Refining a minibinder against a Bifidobacterium longum ATPase

An exposed strand poses a mixed chemical problem for a binder. Its backbone offers hydrogen bonds only to a partner in the right register, and its side chains have preferences of their own. At this site on an AAA superfamily ATPase from Bifidobacterium longum, broad tryptophan rings lie among arginines and acidic residues, so a 73-residue minibinder must deal with greasy and charged groups side by side. Nothing here was measured in a laboratory: all structures and effects on binding are a model's predictions.

Target sequence: MEGVYERHIKPVLHDFAGKPFEGLCREWMWRESAAGRLPFRARAVGRWWDRQDEIDVMAVDNASDAAIVGEGKFRNAPVDRSVLNLLRDRAARTGIGQRTYLLFSLGGFDQSLIDDAAASQSDVQLVGIDELFHE

Starting binder: MREFENLEEFIEIFDRPSIPVELIFPDGEVLPVTLTKDEETGDYSGFLFPYRKDGNIDYTLEEILKAKAIVYD

Modelled complex:
Amino acid sequence: MEGVYERHIKPVLHDFAGKPFEGLCREWMWRESAAGRLPFRARAVGRWWDRQDEIDVMAVDNASDAAIVGEGKFRNAPVDRSVLNLLRDRAARTGIGQRTYLLFSLGGFDQSLIDDAAASQSDVQLVGIDELFHE
Amino acid sequence: MREFENLEEFIEIFDRPSIPVELIFPDGEVLPVTLTKDEETGDYSGFLFPYRKDGNIDYTLEEILKAKAIVYD
Repeated sequence: MEGVYERHIKPVLHDFAGKPFEGLCREWMWRESAAGRLPFRARAVGRWWDRQDEIDVMAVDNASDAAIVGEGKFRNAPVDRSVLNLLRDRAARTGIGQRTYLLFSLGGFDQSLIDDAAASQSDVQLVGIDELFHE
Repeated sequence: MREFENLEEFIEIFDRPSIPVELIFPDGEVLPVTLTKDEETGDYSGFLFPYRKDGNIDYTLEEILKAKAIVYD
């Protein structure tokens, strides 16, 4: 599974301080929560799993029964709707009914996702390289 | 109080809809996990998050499943 990202892009992104990409996404969520830019102030940001799968980036606010669930891709290809669909399926198994979805990507997003995220009252937020590195 | 050599051992036997478990990792960190079980299907899930808001502590699922588990029941 070795590609341009693994050999060329990932090593150039060494300002990640050697952390896995999902760790950077969790740090992003903490920063945005502290700044008041998330739908709720996160009580916790962590890892959820069940017998089949895991969600690497999840924030919760138990007082409101809400969750923010995220999926990150470090490929040199745009994230497409299938990534969102899988994340929705996993998140439904958490039992938390009010959910916001974050898609993190180094390779951008398909137009259908961009349109979804721009829609009024969207439950999807897109986080690209520029957003990940924003102070 | 019950002790388990690893979380996986407790996962195989727990019988409540939700139970907190204290995990002790080899590096000395102590973190909570919440285990949940669906009463109708018997399927389980777990949720571990670090207490620290900086998010620097990151354990793999394998490390979580192999951590020593303390259950207060």

In the starting model, the binder's fourth strand pairs with the target strand that carries R47 and W49. A binder loop follows, reaching the target helix that bears R26 and W30, and then the binder's second helix returns beside target W49. Each round makes one mutation in the best design so far.

Round 1 changes Y to E at position 44, in the fourth strand, where the tyrosine rests against target W49 and R51. The mutation is predicted to destabilize the complex strongly and is dropped. No reliable binding mode emerges. A carboxylate could in principle pair with the arginine, but it apparently cannot replace the ring's broad surface.

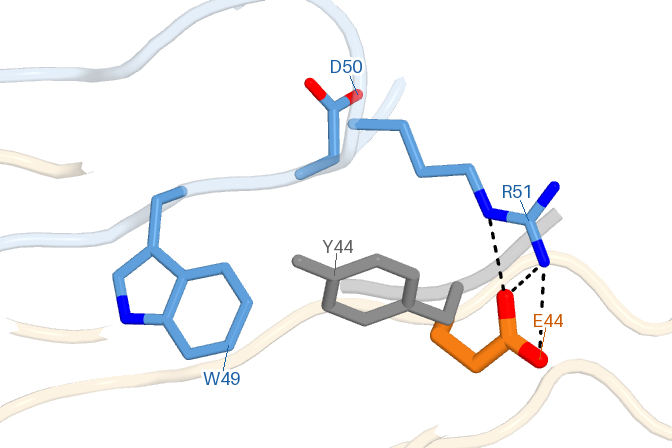
Y to E at position 44, with the old side chain gray, the new one orange and target W49, D50 and R51 blue. Throughout, dashed lines are the polar contacts of just the one model drawn; the text follows the consensus of the predictions, so the two can differ.

Round 2 tries I to F at position 64, a residue of the second helix that touches target W49. This is predicted to be highly deleterious, so isoleucine stays. The model cannot place the variant with confidence, perhaps because a rigid ring crowds the tryptophan.

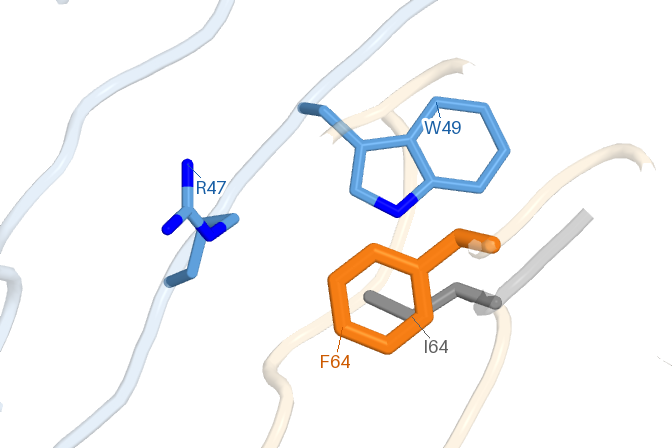
I to F at position 64, beside target R47 and W49.

Round 3 mutates T to V at position 60, a loop residue that grazes target R47. The change is predicted to be deleterious and is set aside. Valine only brushes target R47 and E54, while contacts shift elsewhere: target W49 gains binder L7 and L35 as neighbors but loses binder V33 and L48. The threonine hydroxyl may help set the loop's shape.

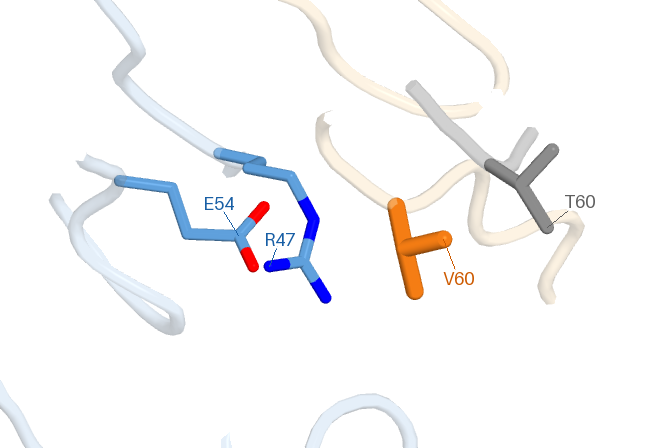
T to V at position 60, with target R47 and E54.

Round 4 introduces G to Y at position 46, where the binder's fourth strand makes a backbone hydrogen bond with target W49. Severe destabilization is predicted, and glycine is retained. The variant has no dependable docked position, which suggests there is little room for a large side chain here.

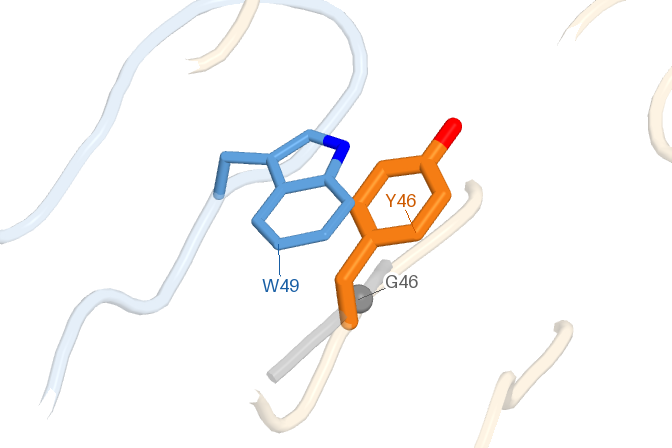
G to Y at position 46 near target W49, with the variant laid onto the earlier design's pose.

Round 5 tests I to W at position 64, again replacing the helix residue that lies against target W49. It is predicted to destabilize the complex greatly and is discarded. As with phenylalanine, the binder's placement becomes uncertain. Both results suggest a space suited to a compact aliphatic group.

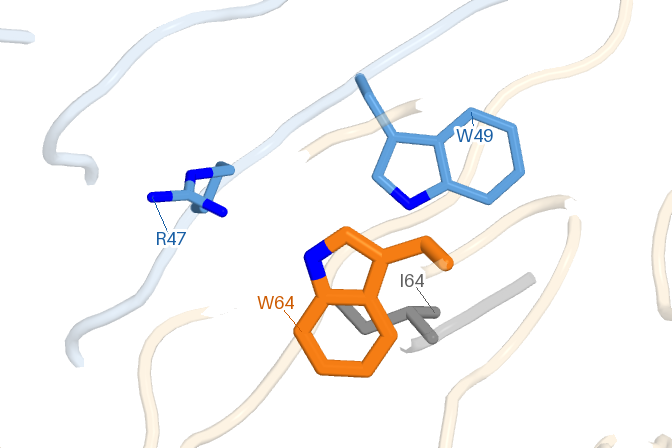
I to W at position 64, beside target R47 and W49.

In round 6 the mutation is S to R at position 45, a strand residue in contact with target W48 and D50. The predicted effect is strongly deleterious, so serine remains. No convincing complex forms in the model. Arginine's bulk probably outweighs any attraction to the aspartate.

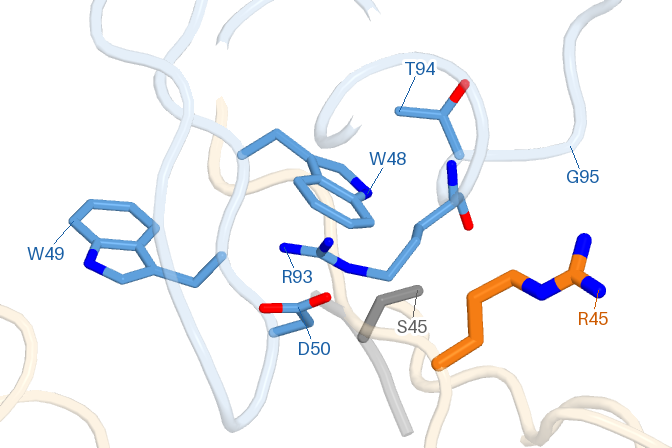
S to R at position 45, among target W48, W49, D50 and R93.

Round 7 changes Y to I at position 44, the tyrosine that leans on target W49 and R51. This is predicted to destabilize the complex and is not kept. The binder docks differently, and isoleucine finds no lasting partner. Since neither glutamate nor isoleucine substitutes well, the position seems to need tyrosine's flat ring or its reach.

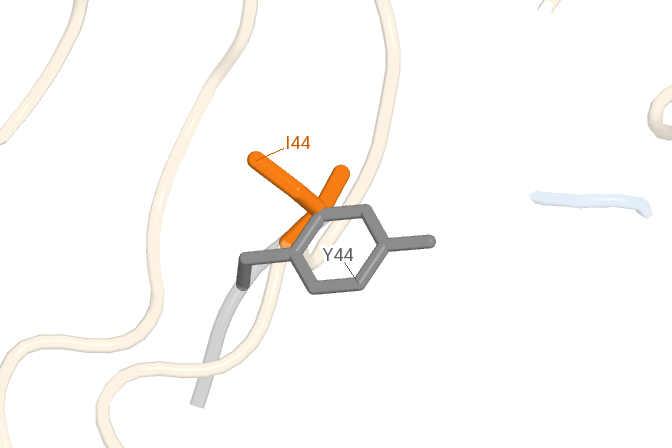
Y to I at position 44, with the old binder laid onto the new pose and no target residue close enough to draw.

Round 8 makes the mutation G to R at position 46, whose backbone bonds to that of target W49. It is predicted to be severely deleterious and is rejected. Again the model settles on no clear arrangement. Tyrosine and arginine differ in chemistry but are both large, so crowding or the loss of glycine's backbone freedom is the likely cause.

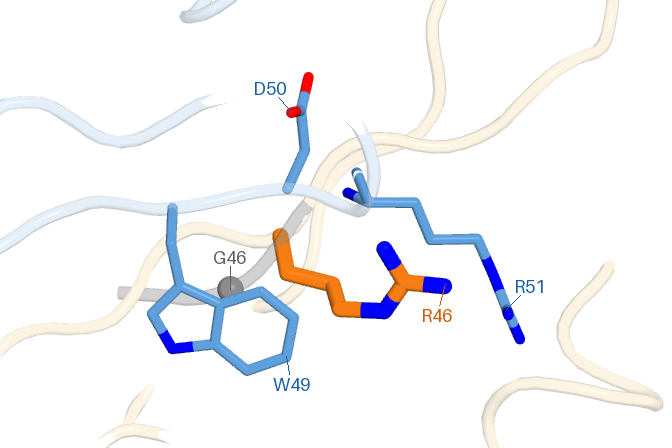
G to R at position 46, with target W49, D50 and R51.

Round 9 moves to the first helix with L to N at position 7, where leucine lightly touches target W49. The complex is predicted to be much less stable, and leucine stays. The variant cannot be docked with confidence. So faint a contact hardly explains this, and leucine may instead support the binder's own hydrophobic core.

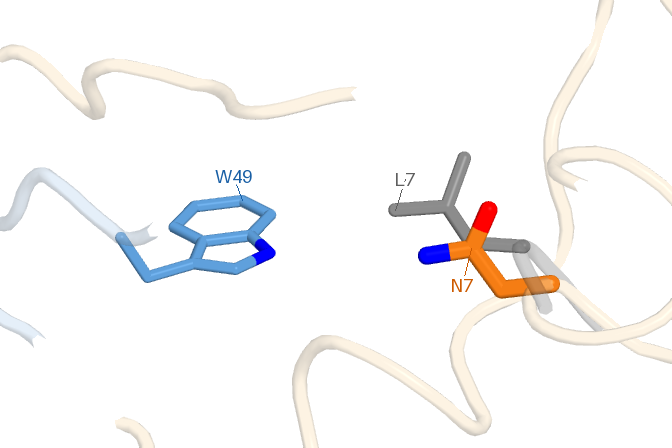
L to N at position 7 near target W49, with the variant overlaid on the earlier design's pose.

Round 10 tries Y to E at position 51, a loop residue with no persistent target contact. The mutation is predicted to be beneficial, and this variant becomes the best design so far. Glutamate has no steady partner either, although the backbone of binder G42 gains a hydrogen bond to target R51. The contacts give no direct explanation, but negative charge may suit this arginine-rich surface.

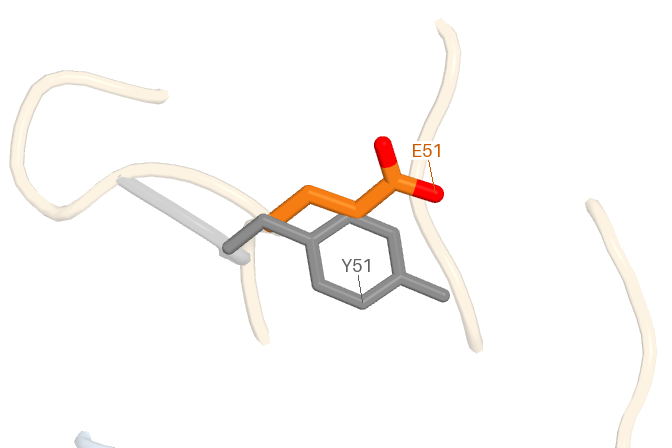
Y to E at position 51, with no target residue near enough to show.

Round 11 mutates I to S at position 57. This loop isoleucine sits against target R26 and G46, and its backbone hydrogen-bonds to target R47. The change is predicted to destabilize the complex and is left behind. Serine holds none of these contacts, suggesting that the larger nonpolar side chain seats this part of the loop.

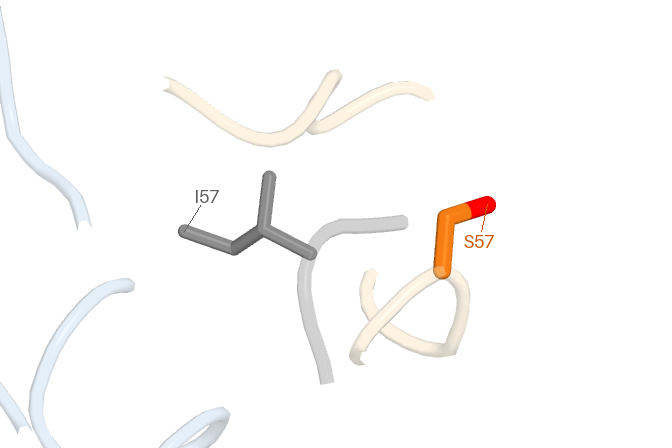
I to S at position 57, with the old binder laid onto the new pose and no target residue within drawing range.

Round 12 introduces K to P at position 53, where the loop lysine lies against target W30. Proline is predicted to stabilize the complex and is carried forward with binder E51. It touches the same tryptophan. Its ring may fit well against the indole while stiffening the loop, and removing a positive charge could also help.

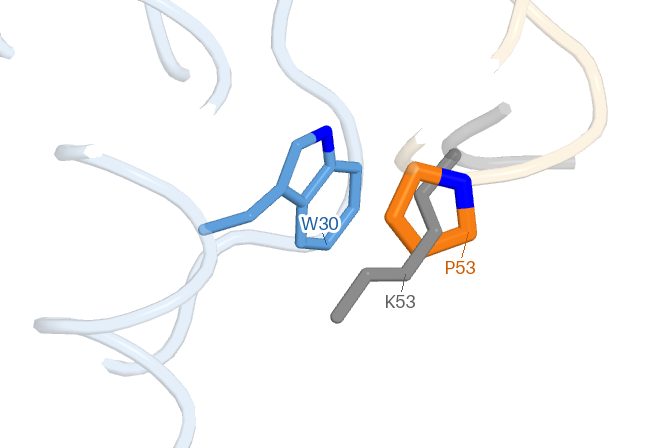
K to P at position 53, next to target W30.

Round 13 changes F to H at position 49, a loop residue in contact with target A44. The predicted effect is beneficial, so histidine joins the best design so far. It only skims target R43, A44 and G46, but binder P50 gains a backbone hydrogen bond with target V45, and binder E51 forms a salt bridge with target R43. The smaller, more polar ring probably lets its neighbors settle against the target.

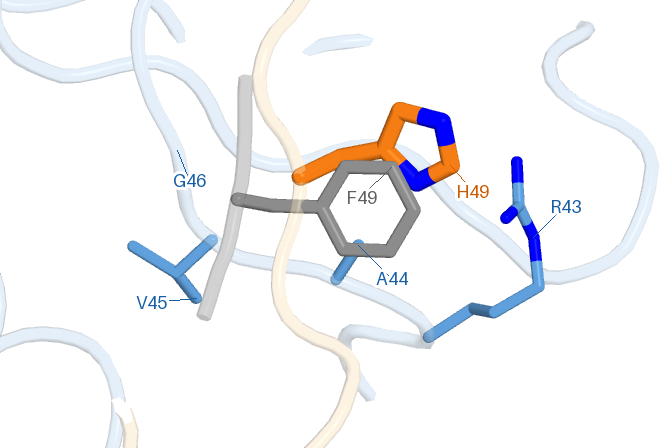
F to H at position 49, with target R43, A44, V45 and G46.

Round 14 tests P to S at position 50, the loop residue now bonded to the backbone of target V45. This is predicted to be neutral, and proline is retained. The bond survives, as it can without a particular side chain. Binder H49 gains contact with target A44 while binder I57 loses its hold on target R47, and these shifts may cancel.

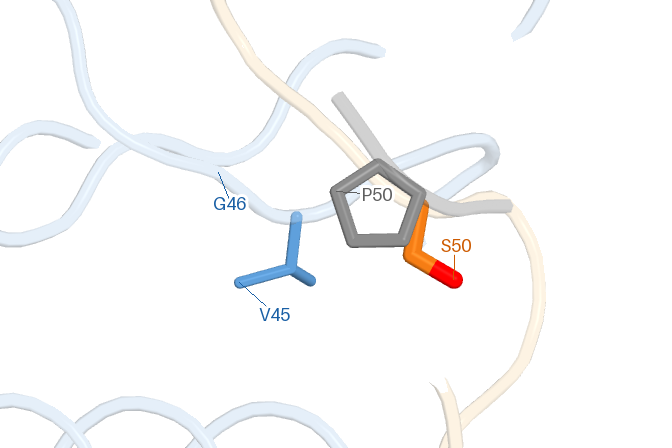
P to S at position 50, near target V45 and G46.

Round 15 tries P to Q at position 50, the same backbone partner of target V45. Predicted stability is essentially unchanged, so proline again stays. Glutamine keeps the backbone bond and adds packing and a hydrogen bond with target W30, but binder I57 again lets go of target R47. With either replacement, gains in one part of the loop seem to be offset in another.

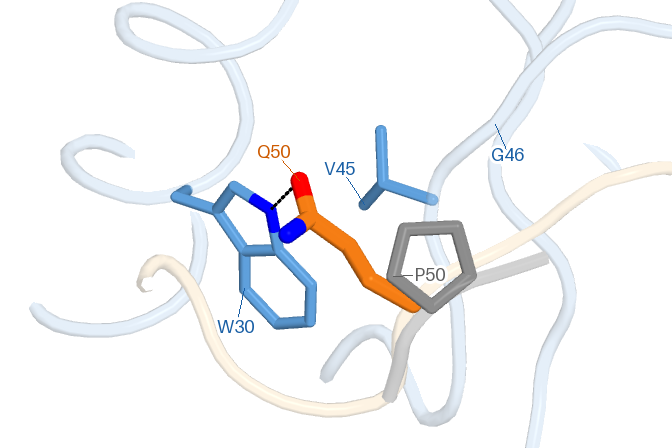
P to Q at position 50, with target W30, V45 and G46.

Round 16 makes the mutation L to F at position 65, in the second helix, where leucine just reaches target W49. It is predicted to be deleterious and is not adopted. Phenylalanine does press against the tryptophan, but that residue loses its contact with binder V33 and its hydrogen bond with binder Y44. The bond between binder P50 and target V45 also disappears. The added bulk appears to disturb the existing fit.

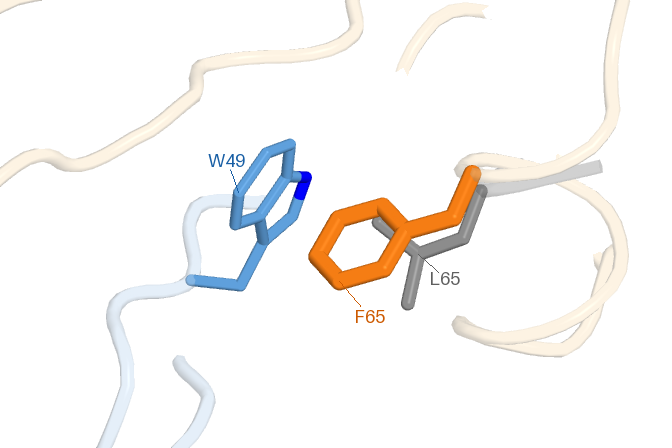
L to F at position 65, beside target W49.

The best design overall comes from round 13 and combines Y to E at position 51, K to P at position 53 and F to H at position 49. It is predicted to form a far more stable complex than the starting binder.

Final binder: MREFENLEEFIEIFDRPSIPVELIFPDGEVLPVTLTKDEETGDYSGFLHPERPDGNIDYTLEEILKAKAIVYD

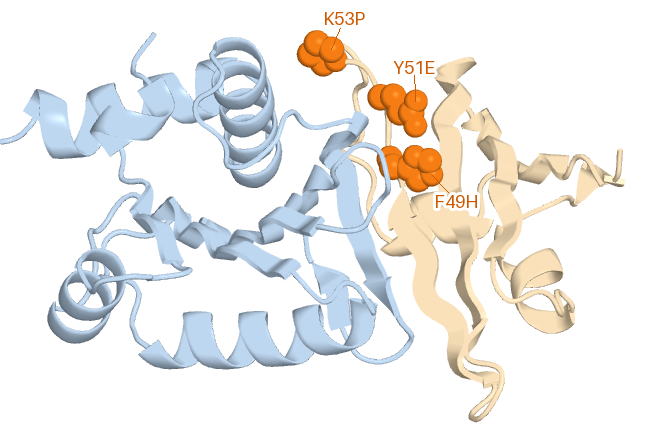
The final complex, with the target pale blue, the binder pale orange and the side chains that differ from the start as orange spheres.

The predictions favor a binder that pairs its backbone with target V45, R47 and W49 and surrounds the W49 ring closely. In the binder's strand, that means tyrosine at 44, a small residue such as serine at 45 and glycine at 46, while the untested F47 covers target W48, M58 and V60. Aliphatic side chains at binder positions 7, 33, 61 and 64 complete the tryptophan's surroundings.

In the binder's loop, the predictions favor histidine at 49, glutamate at 51 facing target R43, proline at 53 against target W30, isoleucine at 57 and threonine at 60. Binder D58 pairs with target R26, and binder position 50 tolerates serine or glutamine. The models argue against large side chains at binder positions 45 and 46, aromatic rings at 64 and 65, small polar residues at 7 and 57, and giving up the ring at 44.